Scientist: The surface in question belongs to an EVE domain-containing protein, where helices bearing both charged and nonpolar side chains adjoin a patch of strands and loops. Our binder is an 80-residue minibinder.

Target sequence: MAYWLLKTEPGTYAWDDLVREGTTAWTGVSNPQAQANLRAMQAGDRTVIYHSGEKRAVGVAEVVRTAYPDPSAGEGAVCVDVKAVAPLPAPVPLEALKQEPAFEGSALVRQGRLSVVPLSPAEWRDLTALADIIAKTGGLRRDERF

Starting binder: ELLKKKGGYDDENGVPDWSVFSEEEREQRRYMYREVRSMLAEGLISEEEFLAILRVMNPFGLRLARRNKRRRKKKKKKKQ

Predicted complex (target, then binder):
Amino acid sequence: MAYWLLKTEPGTYAWDDLVREGTTAWTGVSNPQAQANLRAMQAGDRTVIYHSGEKRAVGVAEVVRTAYPDPSAGEGAVCVDVKAVAPLPAPVPLEALKQEPAFEGSALVRQGRLSVVPLSPAEWRDLTALADIIAKTGGLRRDERF
Amino acid sequence: ELLKKKGGYDDENGVPDWSVFSEEEREQRRYMYREVRSMLAEGLISEEEFLAILRVMNPFGLRLARRNKRRRKKKKKKKQ
């Protein structure tokens, strides 16, 4: 199982749109490196949906159809299908991910124009753990204030 | 165009130039971050406080700003 991060501009296509649709074709990817990454995906691979501009990860999706032609993205371009799995327990800002040691050399941090980003198992683990921490602390902290 | 419906990018993802820091300084950053993250995990600070701490007391941030300022002075020769 491999892990990926998919960037999308939420004003164009947001996590909530994917939740509403259930499954979507991840179209419109023309960057050659992102195209190579799409071609490397396998069914069952996990993705995290990341809202560019807002700079935060927001939800988990799964690859359900491997690379096939995307005529809207130009000659030879491909897309994949992803389905919504679950929201992250809390959004995870890029600002926090930049501080995680696993992300020091990450393409997510270094390549702002790469919209399909491979994640190592360590990066995936740290991202999802941070989401849990943020979500838990928000609820627990309020209770403790009494 | 490179980005369309489901694509996207961040104009600026800015990473401190780690090459201006020694391995010891980078290890100190990792240690301090882990301590602050541990405080968040233990409920000692809120998410807002966590992010604020990362912005203001991060020694990499202060050291990076000082190094960049010296480099810009050398190039620009501008004084206020």
């Amino acid at each position: 199982m491999a892990y990926w991060l998919l960037k999308t501009e939420p004003g164009t296509y947001a996590w909530d749109d994917l939740v509403r649709e259930g499954t979507t074709a991840w179209t419109g990817v023309s960057n050659p490196q992102a195209q190579a990454n799409l071609r490397a995906m396998q069914a069952g691979d996990r993705t995290v949906i990341y809202h560019s501009g807002e700079k935060r990860a927001v939800g988990v999706a799964e690859v359900v159809r491997t690379a096939y032609p995307d005529p809207s993205a130009g000659e030879g371009a491909v897309c994949v299908d992803v389905k919504a799995v679950a929201p992250l327990p809390a959004p995870v800002p890029l600002e926090a991910l930049k501080q995680e040691p696993a992300f020091e050399g990450s393409a997510l941090v270094r390549q702002g124009r790469l919209s399909v980003v491979p994640l190592s198992p360590a990066e995936w683990r740290d991202l999802t753990a941070l989401a849990d921490i943020i979500a838990k602390t928000g609820g627990l902290r309020r209770d403790e204030r009494f | 165009e490179l980005l369309k419906k489901k694509g996207g990018y961040d104009d600026e993802n800015g990473v401190p130039d780690w090459s201006v820091f020694s391995e010891e300084e980078r290890e100190q950053r990792r240690y301090m971050y882990r301590e602050v993250r541990s405080m968040l995990a233990e409920g000692l600070i809120s998410e807002e406080e966590f992010l604020a701490i990362l912005r203001v007391m991060n020694p990499f941030g202060l050291r990076l700003a000082r190094r960049n300022k010296r480099r810009r002075k050398k190039k620009k020769k501008k004084k206020q």

Colleague: All structures and binding outcomes here are computed, not measured. Each variant is compared with the incumbent, the best design so far.

Scientist: Would you expect R55N, in binder helix 2, to destabilise the complex? The starting design has no reliable placement, so R55 has no assignable partners.

Colleague: Yes, the complex is predicted to be destabilised. The variant cannot be placed either, so contacts offer no explanation. R55 stays.

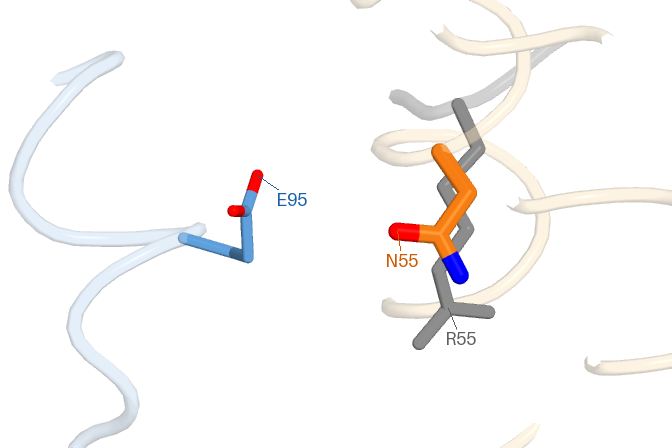
R55N near target E95, with the old side chain gray, the new one orange and target residues blue. These views use one predicted model apiece and draw its polar contacts as dashes; the text counts only contacts that most of the models share.

Scientist: Explain what E47L, N58Q and G61K do to binding. All lie in helix 2, again without known partners.

Colleague: They enhance predicted binding, giving a new incumbent. Binder L47 rests against target I134, Q58 grazes target Q99, and K61 finds no lasting partner. Leucine plausibly suits an isoleucine neighbour better than glutamate does, but no single change can take the credit.

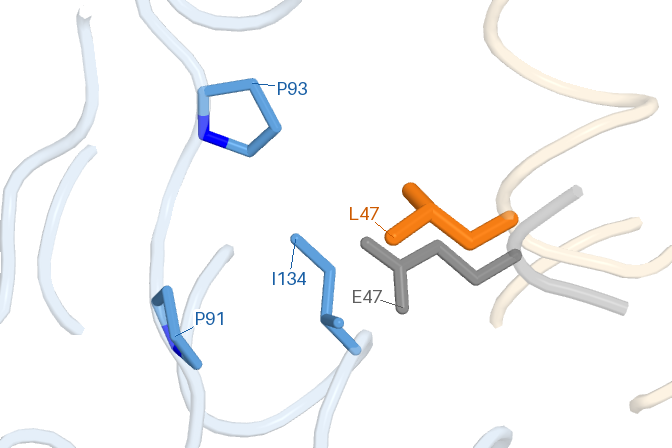
E47L with target P91, P93 and I134.

Scientist: Do the loop changes K5E, K6L and G7E compromise recognition? Binder K5 brushes target T12, Y13 and T27. K6 lies against target Y13 and W26 and hydrogen-bonds to T24, A25 and T27, while G7 pairs backbones with target K7.

Colleague: Yes, predicted recognition is compromised, and the binder's placement becomes uncertain. The loop may be an anchor, though these changes cannot be separated here.

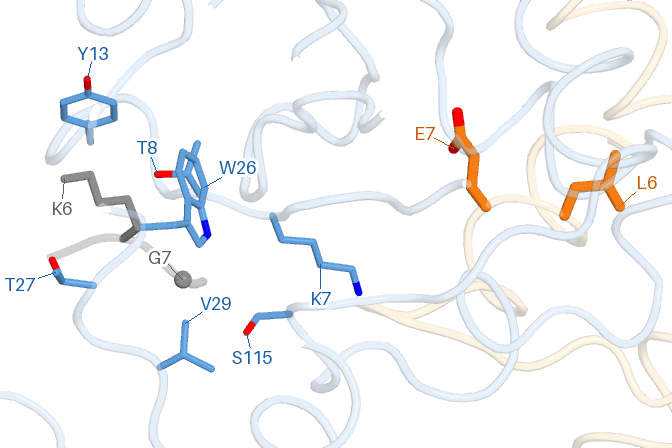
K6L and G7E laid onto the earlier pose, with target K7, Y13, W26 and T27.

Scientist: Verdict on K5E alone, given that lysine's faint contacts?

Colleague: Neutral in the predictions, so it is not kept. E5 brushes the same residues, which points to K6L, G7E or the combination as the previous problem.

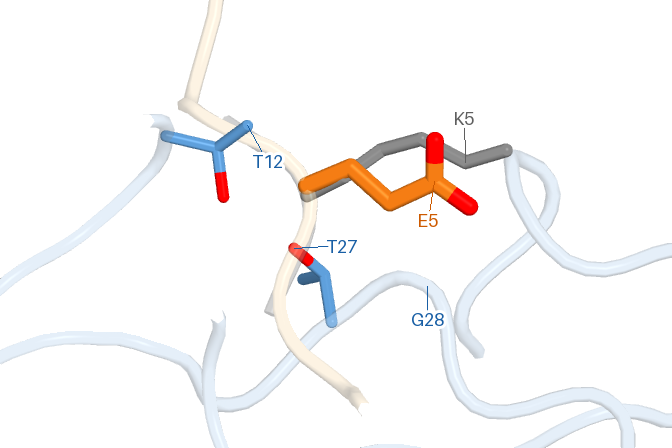
K5E with target T12, T27 and G28.

Scientist: Do W18Y, R29S and R30H weaken or strengthen the grip? Binder loop residue W18 touches target E104 and hydrogen-bonds to its backbone. In helix 1, R29 hydrogen-bonds to target Q99, while R30 meets target P101 and forms a salt bridge with E104.

Colleague: They strengthen the modelled grip, and all are carried forward. Y18 still touches target E104, S29 has no regular partner, and H30 sits against target P101 and E104, hydrogen-bonding to the latter. Binder F50 gains target A96, L51 moves from target E95 to P93, and Q58 hydrogen-bonds to target Q99. Together, the changes may let helix 2 seat better.

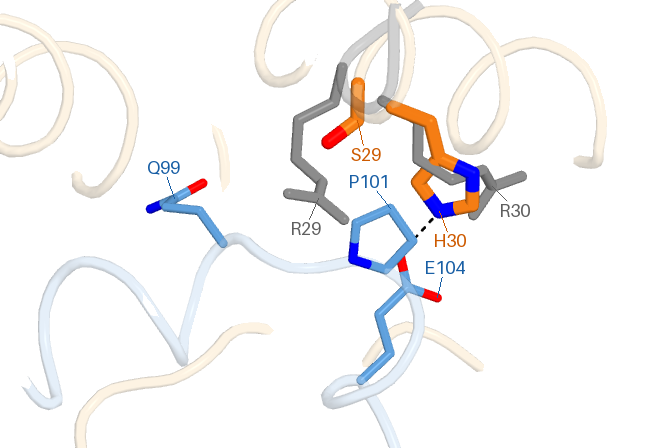
R30H and R29S with target Q99, P101 and E104.

Scientist: Would you expect D10M, Y33M and F50M to destabilise the complex? Binder loop residue D10 contacts target Y50 and K55, hydrogen-bonding to Y50 and, backbone to backbone, G112. Y33 in helix 1 covers target Q99 to P101 and hydrogen-bonds to E100. F50 in helix 2 meets target A96.

Colleague: Yes, the predicted destabilisation is large. The binder shifts, M10 disengages, and K6 loses contacts. M33 keeps the packing without the hydrogen bond, and M50 only skims target A96 and L130. Lost polar anchoring may contribute, but no change is isolated.

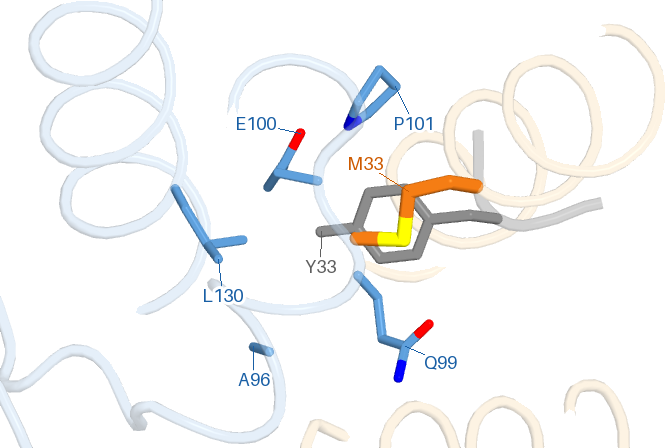
Y33M with target A96, Q99, E100, P101 and L130.

Scientist: Explain what reverting Y18W does, where the tyrosine leans on target E104.

Colleague: It probably impairs modelled binding, so Y18 stays. Tryptophan leans on the same glutamate, leaving the difference unexplained.

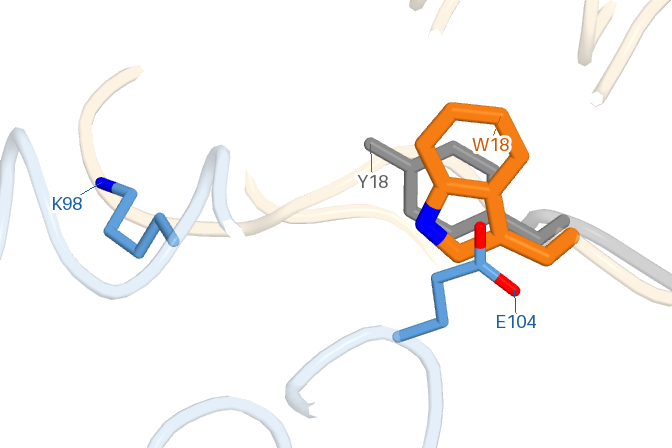
Y18W with target K98 and E104.

Scientist: Does L44K compromise recognition? This leucine, in the loop between the binder's helices, has no consistent target contact.

Colleague: No, predicted recognition is unaffected, and the incumbent stands. Lysine also finds no partner, presumably why its charge is tolerated.

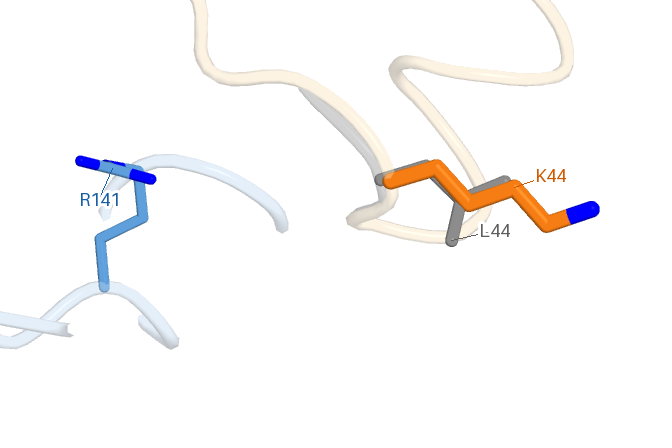
L44K with target R141.

Scientist: Verdict on H30F, replacing the ring that meets target P101 and hydrogen-bonds to E104?

Colleague: Neutral as computed, so H30 remains. Phenylalanine touches both without the hydrogen bond, and binder L40 loses its packing against target T137. Ring packing may matter more here than that bond.

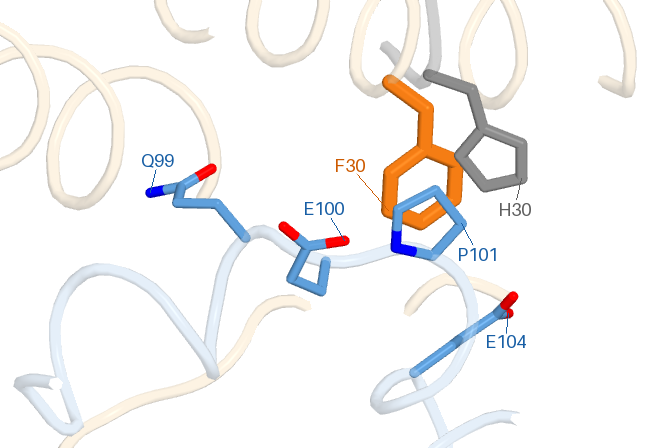
H30F with target Q99, E100, P101 and E104.

Scientist: Does D10H, at the loop's contact with target Y50, K55 and G112, weaken or strengthen the grip?

Colleague: It weakens the predicted grip. H10 holds none of those partners, the binder moves, and K6 loses target Y13, T24 and A25. A small carboxylate, able to accept tyrosine's hydrogen bond beside a positive lysine, seems to secure the wider loop.

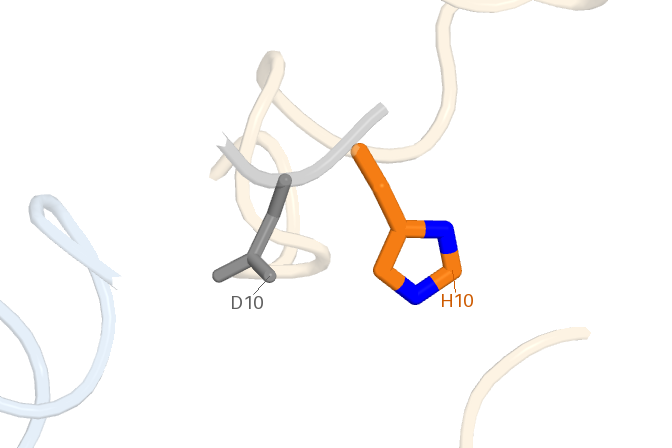
D10H, with the old binder laid onto the new pose and no target residue close enough to draw.

Scientist: Would you expect H30R, returning arginine in place of the ring against target P101 and E104, to destabilise the complex?

Colleague: Yes, the modelled complex is less stable. The salt bridge to target E104 returns and some contacts appear elsewhere, but the earlier gains at binder F50, L51 and Q58 vanish. Since histidine and phenylalanine both serve, a compact ring may seat the helices better than a long, charged chain.

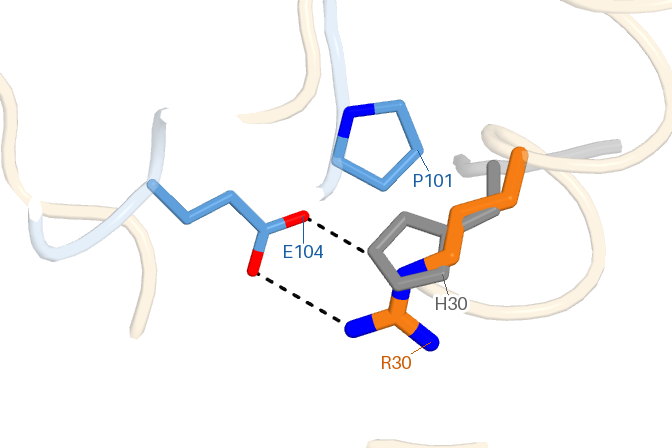
H30R with target P101 and E104.

Scientist: Explain what K6L, N13D and Y33L do. Binder K6 lies on target Y13 and W26, loop residue N13 skims target residues including K98 and V109, and Y33 hydrogen-bonds to target E100.

Colleague: They impair predicted binding. In a shifted pose, L6 and D13 lack stable contacts, and binder G7 and D10 lose hydrogen bonds. L33 retains packing but has no hydroxyl for target E100. Either the loop or the helix could be responsible.

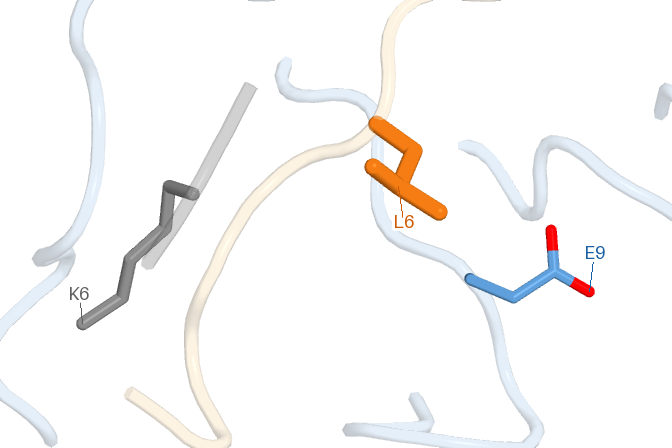
K6L with target E9, the old binder laid onto the new pose.

Scientist: Do K6L, G7A and Q58N compromise recognition? Besides K6's aromatic neighbours, these involve G7's backbone bond to target K7 and Q58's hydrogen bond to target Q99.

Colleague: Yes, severely, in the predictions. The binder repositions, L6 and A7 disengage, and its Y9 and D10 lose contacts. The shorter N58 hardly reaches target Q99. The loop may need lysine's polar tip or glycine's flexibility, though neither is tested alone.

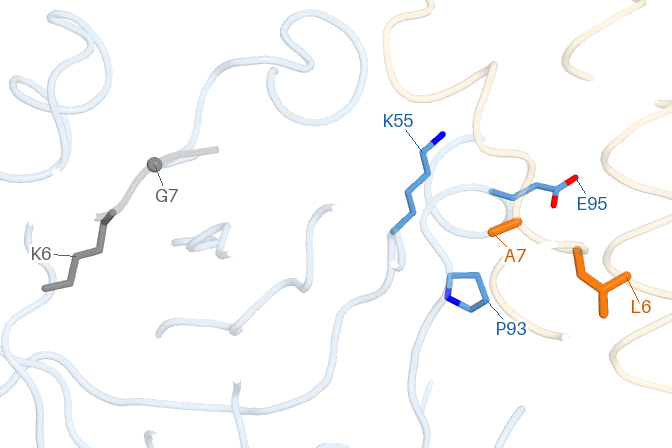
K6L and G7A with target K55, P93 and E95, the old binder laid onto the new pose.

Scientist: Verdict on L40F, in helix 1 against target I133 and T137?

Colleague: Predicted to be neutral, and not adopted. F40 meets target I133 and I134, and the adjoining loop gains target L140 and R142, while binder F50 loses target A96. Gains and losses may cancel.

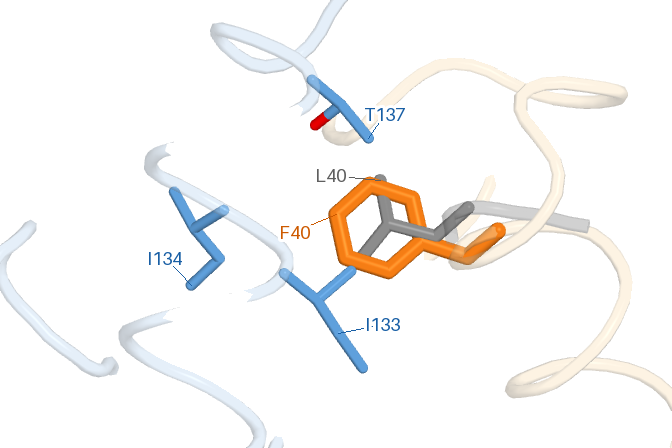
L40F with target I133, I134 and T137.

Scientist: Does K5E weaken or strengthen this incumbent's grip, now that K5 rests on target G28?

Colleague: Neither, the computed grip is essentially unchanged, so K5 stays. E5 touches target G28 and V29 and hydrogen-bonds to S115, and binder K6 gains a backbone bond to target T8. Extra contacts need not bring a benefit.

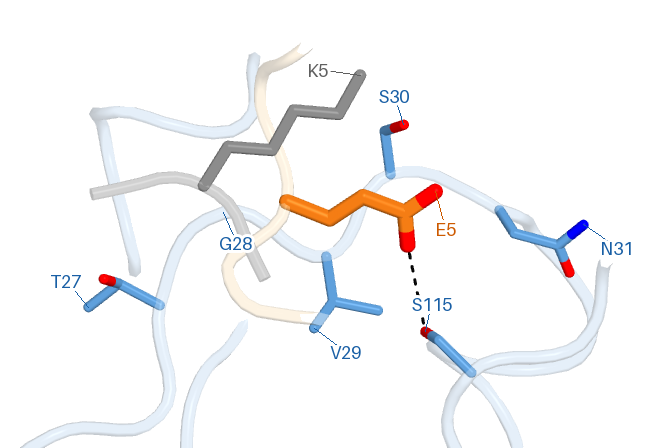
K5E with target T27 to N31 and S115, the old binder laid onto the new pose.

Scientist: Would you expect P59A to destabilise the complex? This helix 2 proline has no persistent target partner.

Colleague: No, the complex is predicted to be stabilised, and this becomes the incumbent. Alanine has no partner either. Proline lacks the backbone hydrogen that helical bonding needs, so the benefit may come from a more regular helix.

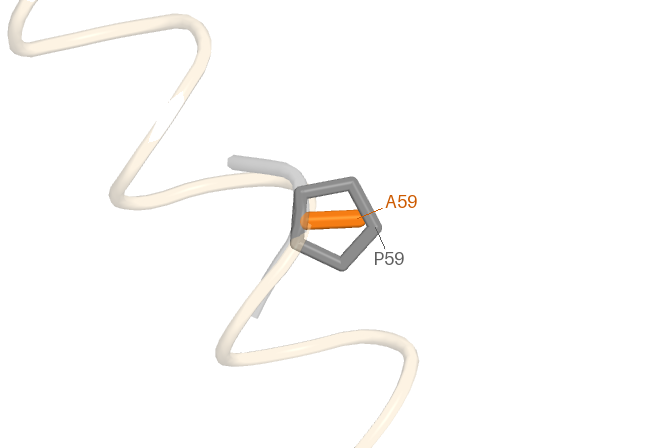
P59A, with no target residue close enough to draw.

Scientist: Explain what L54A does, where helix 2 presses leucine against target A96 and Q99.

Colleague: It enhances predicted binding and is kept. A54 makes a backbone hydrogen bond to target Q99. Binder G43 and L47 pair backbones with target R142 and G139, and S46 meets target L140, although L40 loses target T137. Less bulk may let the helix and preceding loop settle more snugly.

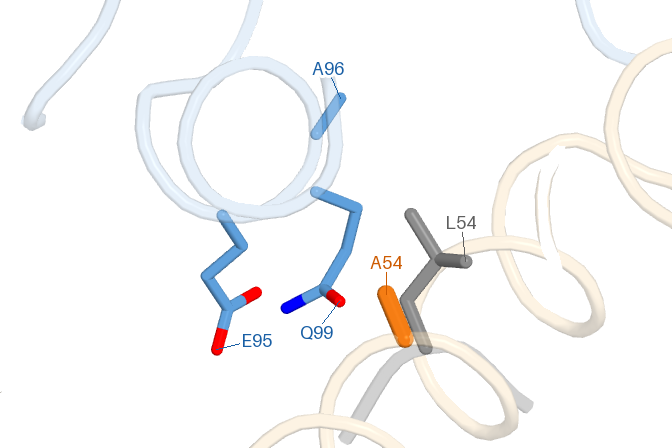
L54A with target E95, A96 and Q99.

Scientist: Do the loop changes G8Y, D10F and Y18H compromise recognition? G8 lightly touches several target residues, including K7, S52 and G112. D10 holds target Y50, K55 and G112, and Y18 meets target E104.

Colleague: Yes, modelled recognition suffers greatly. H18 keeps target E104, but the pose moves, Y8 and F10 lack steady partners, and K6 leaves its aromatic neighbours. Crowding and loss of the carboxylate are both plausible causes.

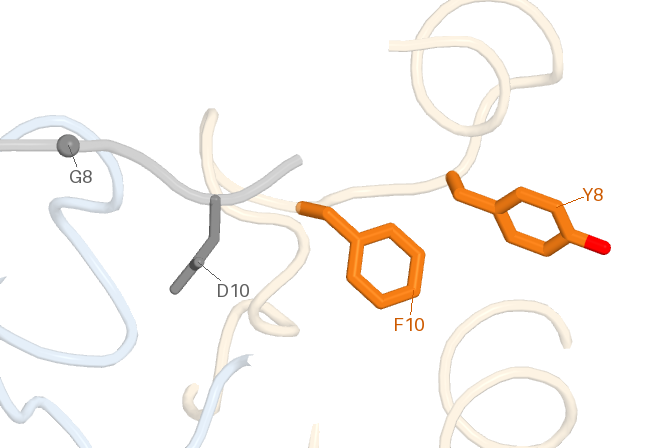
D10F and G8Y, with the old binder laid onto the new pose and no target residue close enough to draw.

Scientist: Verdict on K5L, where the loop lysine now just grazes target G28?

Colleague: Neutral by prediction, and not retained. Leucine sits more fully against that glycine, but this position appears indifferent among the side chains tried.

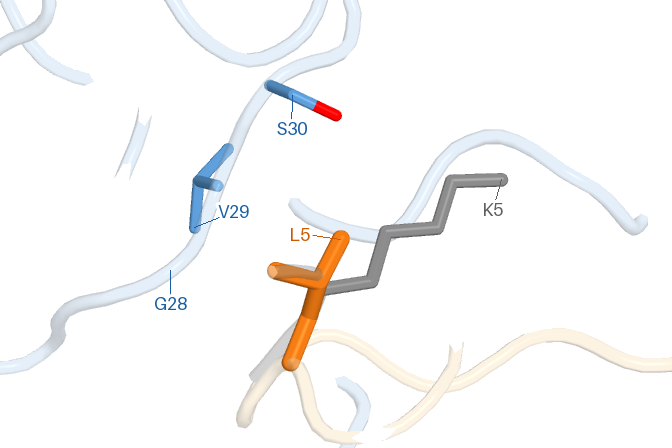
K5L with target G28, V29 and S30.

Scientist: Which design is best overall?

Colleague: The one carrying W18Y, R29S, R30H, E47L, L54A, N58Q, P59A and G61K. Its predicted binding is far better than the start's, with a confidently modelled interface.

Final binder: ELLKKKGGYDDENGVPDYSVFSEEEREQSHYMYREVRSMLAEGLISLEEFLAIARVMQAFKLRLARRNKRRRKKKKKKKQ

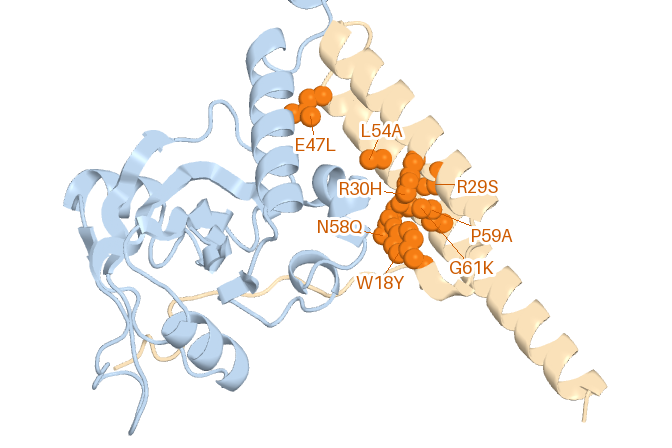
The final complex, with the target pale blue, the binder pale orange and side chains that differ from the start as orange spheres.

Scientist: What does this target want from a binder?

Colleague: The predictions favor a loop anchored by K6 against target Y13 and W26, and by D10 at target Y50, K55 and G112, with glycines retained at 7 and 8. Every variant altering those binder positions fares worse, though only D10 is changed alone.

They also favor a ring at binder position 30 against target P101 and E104, and probably tyrosine at 18. In the final model, binder Y33 and R37 offer a hydroxyl and a positive charge to target E100. Nonpolar binder residues L40, A41, L47, F50 and L51 cover target I133, I134, A96 and P93. Around them, binder E49 and R55 form salt bridges with target R141 and E95, while Q58 and K61 hydrogen-bond to target Q99.

Alanine is favored at binder positions 54 and 59, while the changes tried at 5 and 44 make little difference. The predictions argue against arginine at 30, leucine's bulk at 54, proline at 59 and, above all, disturbing the anchoring loop.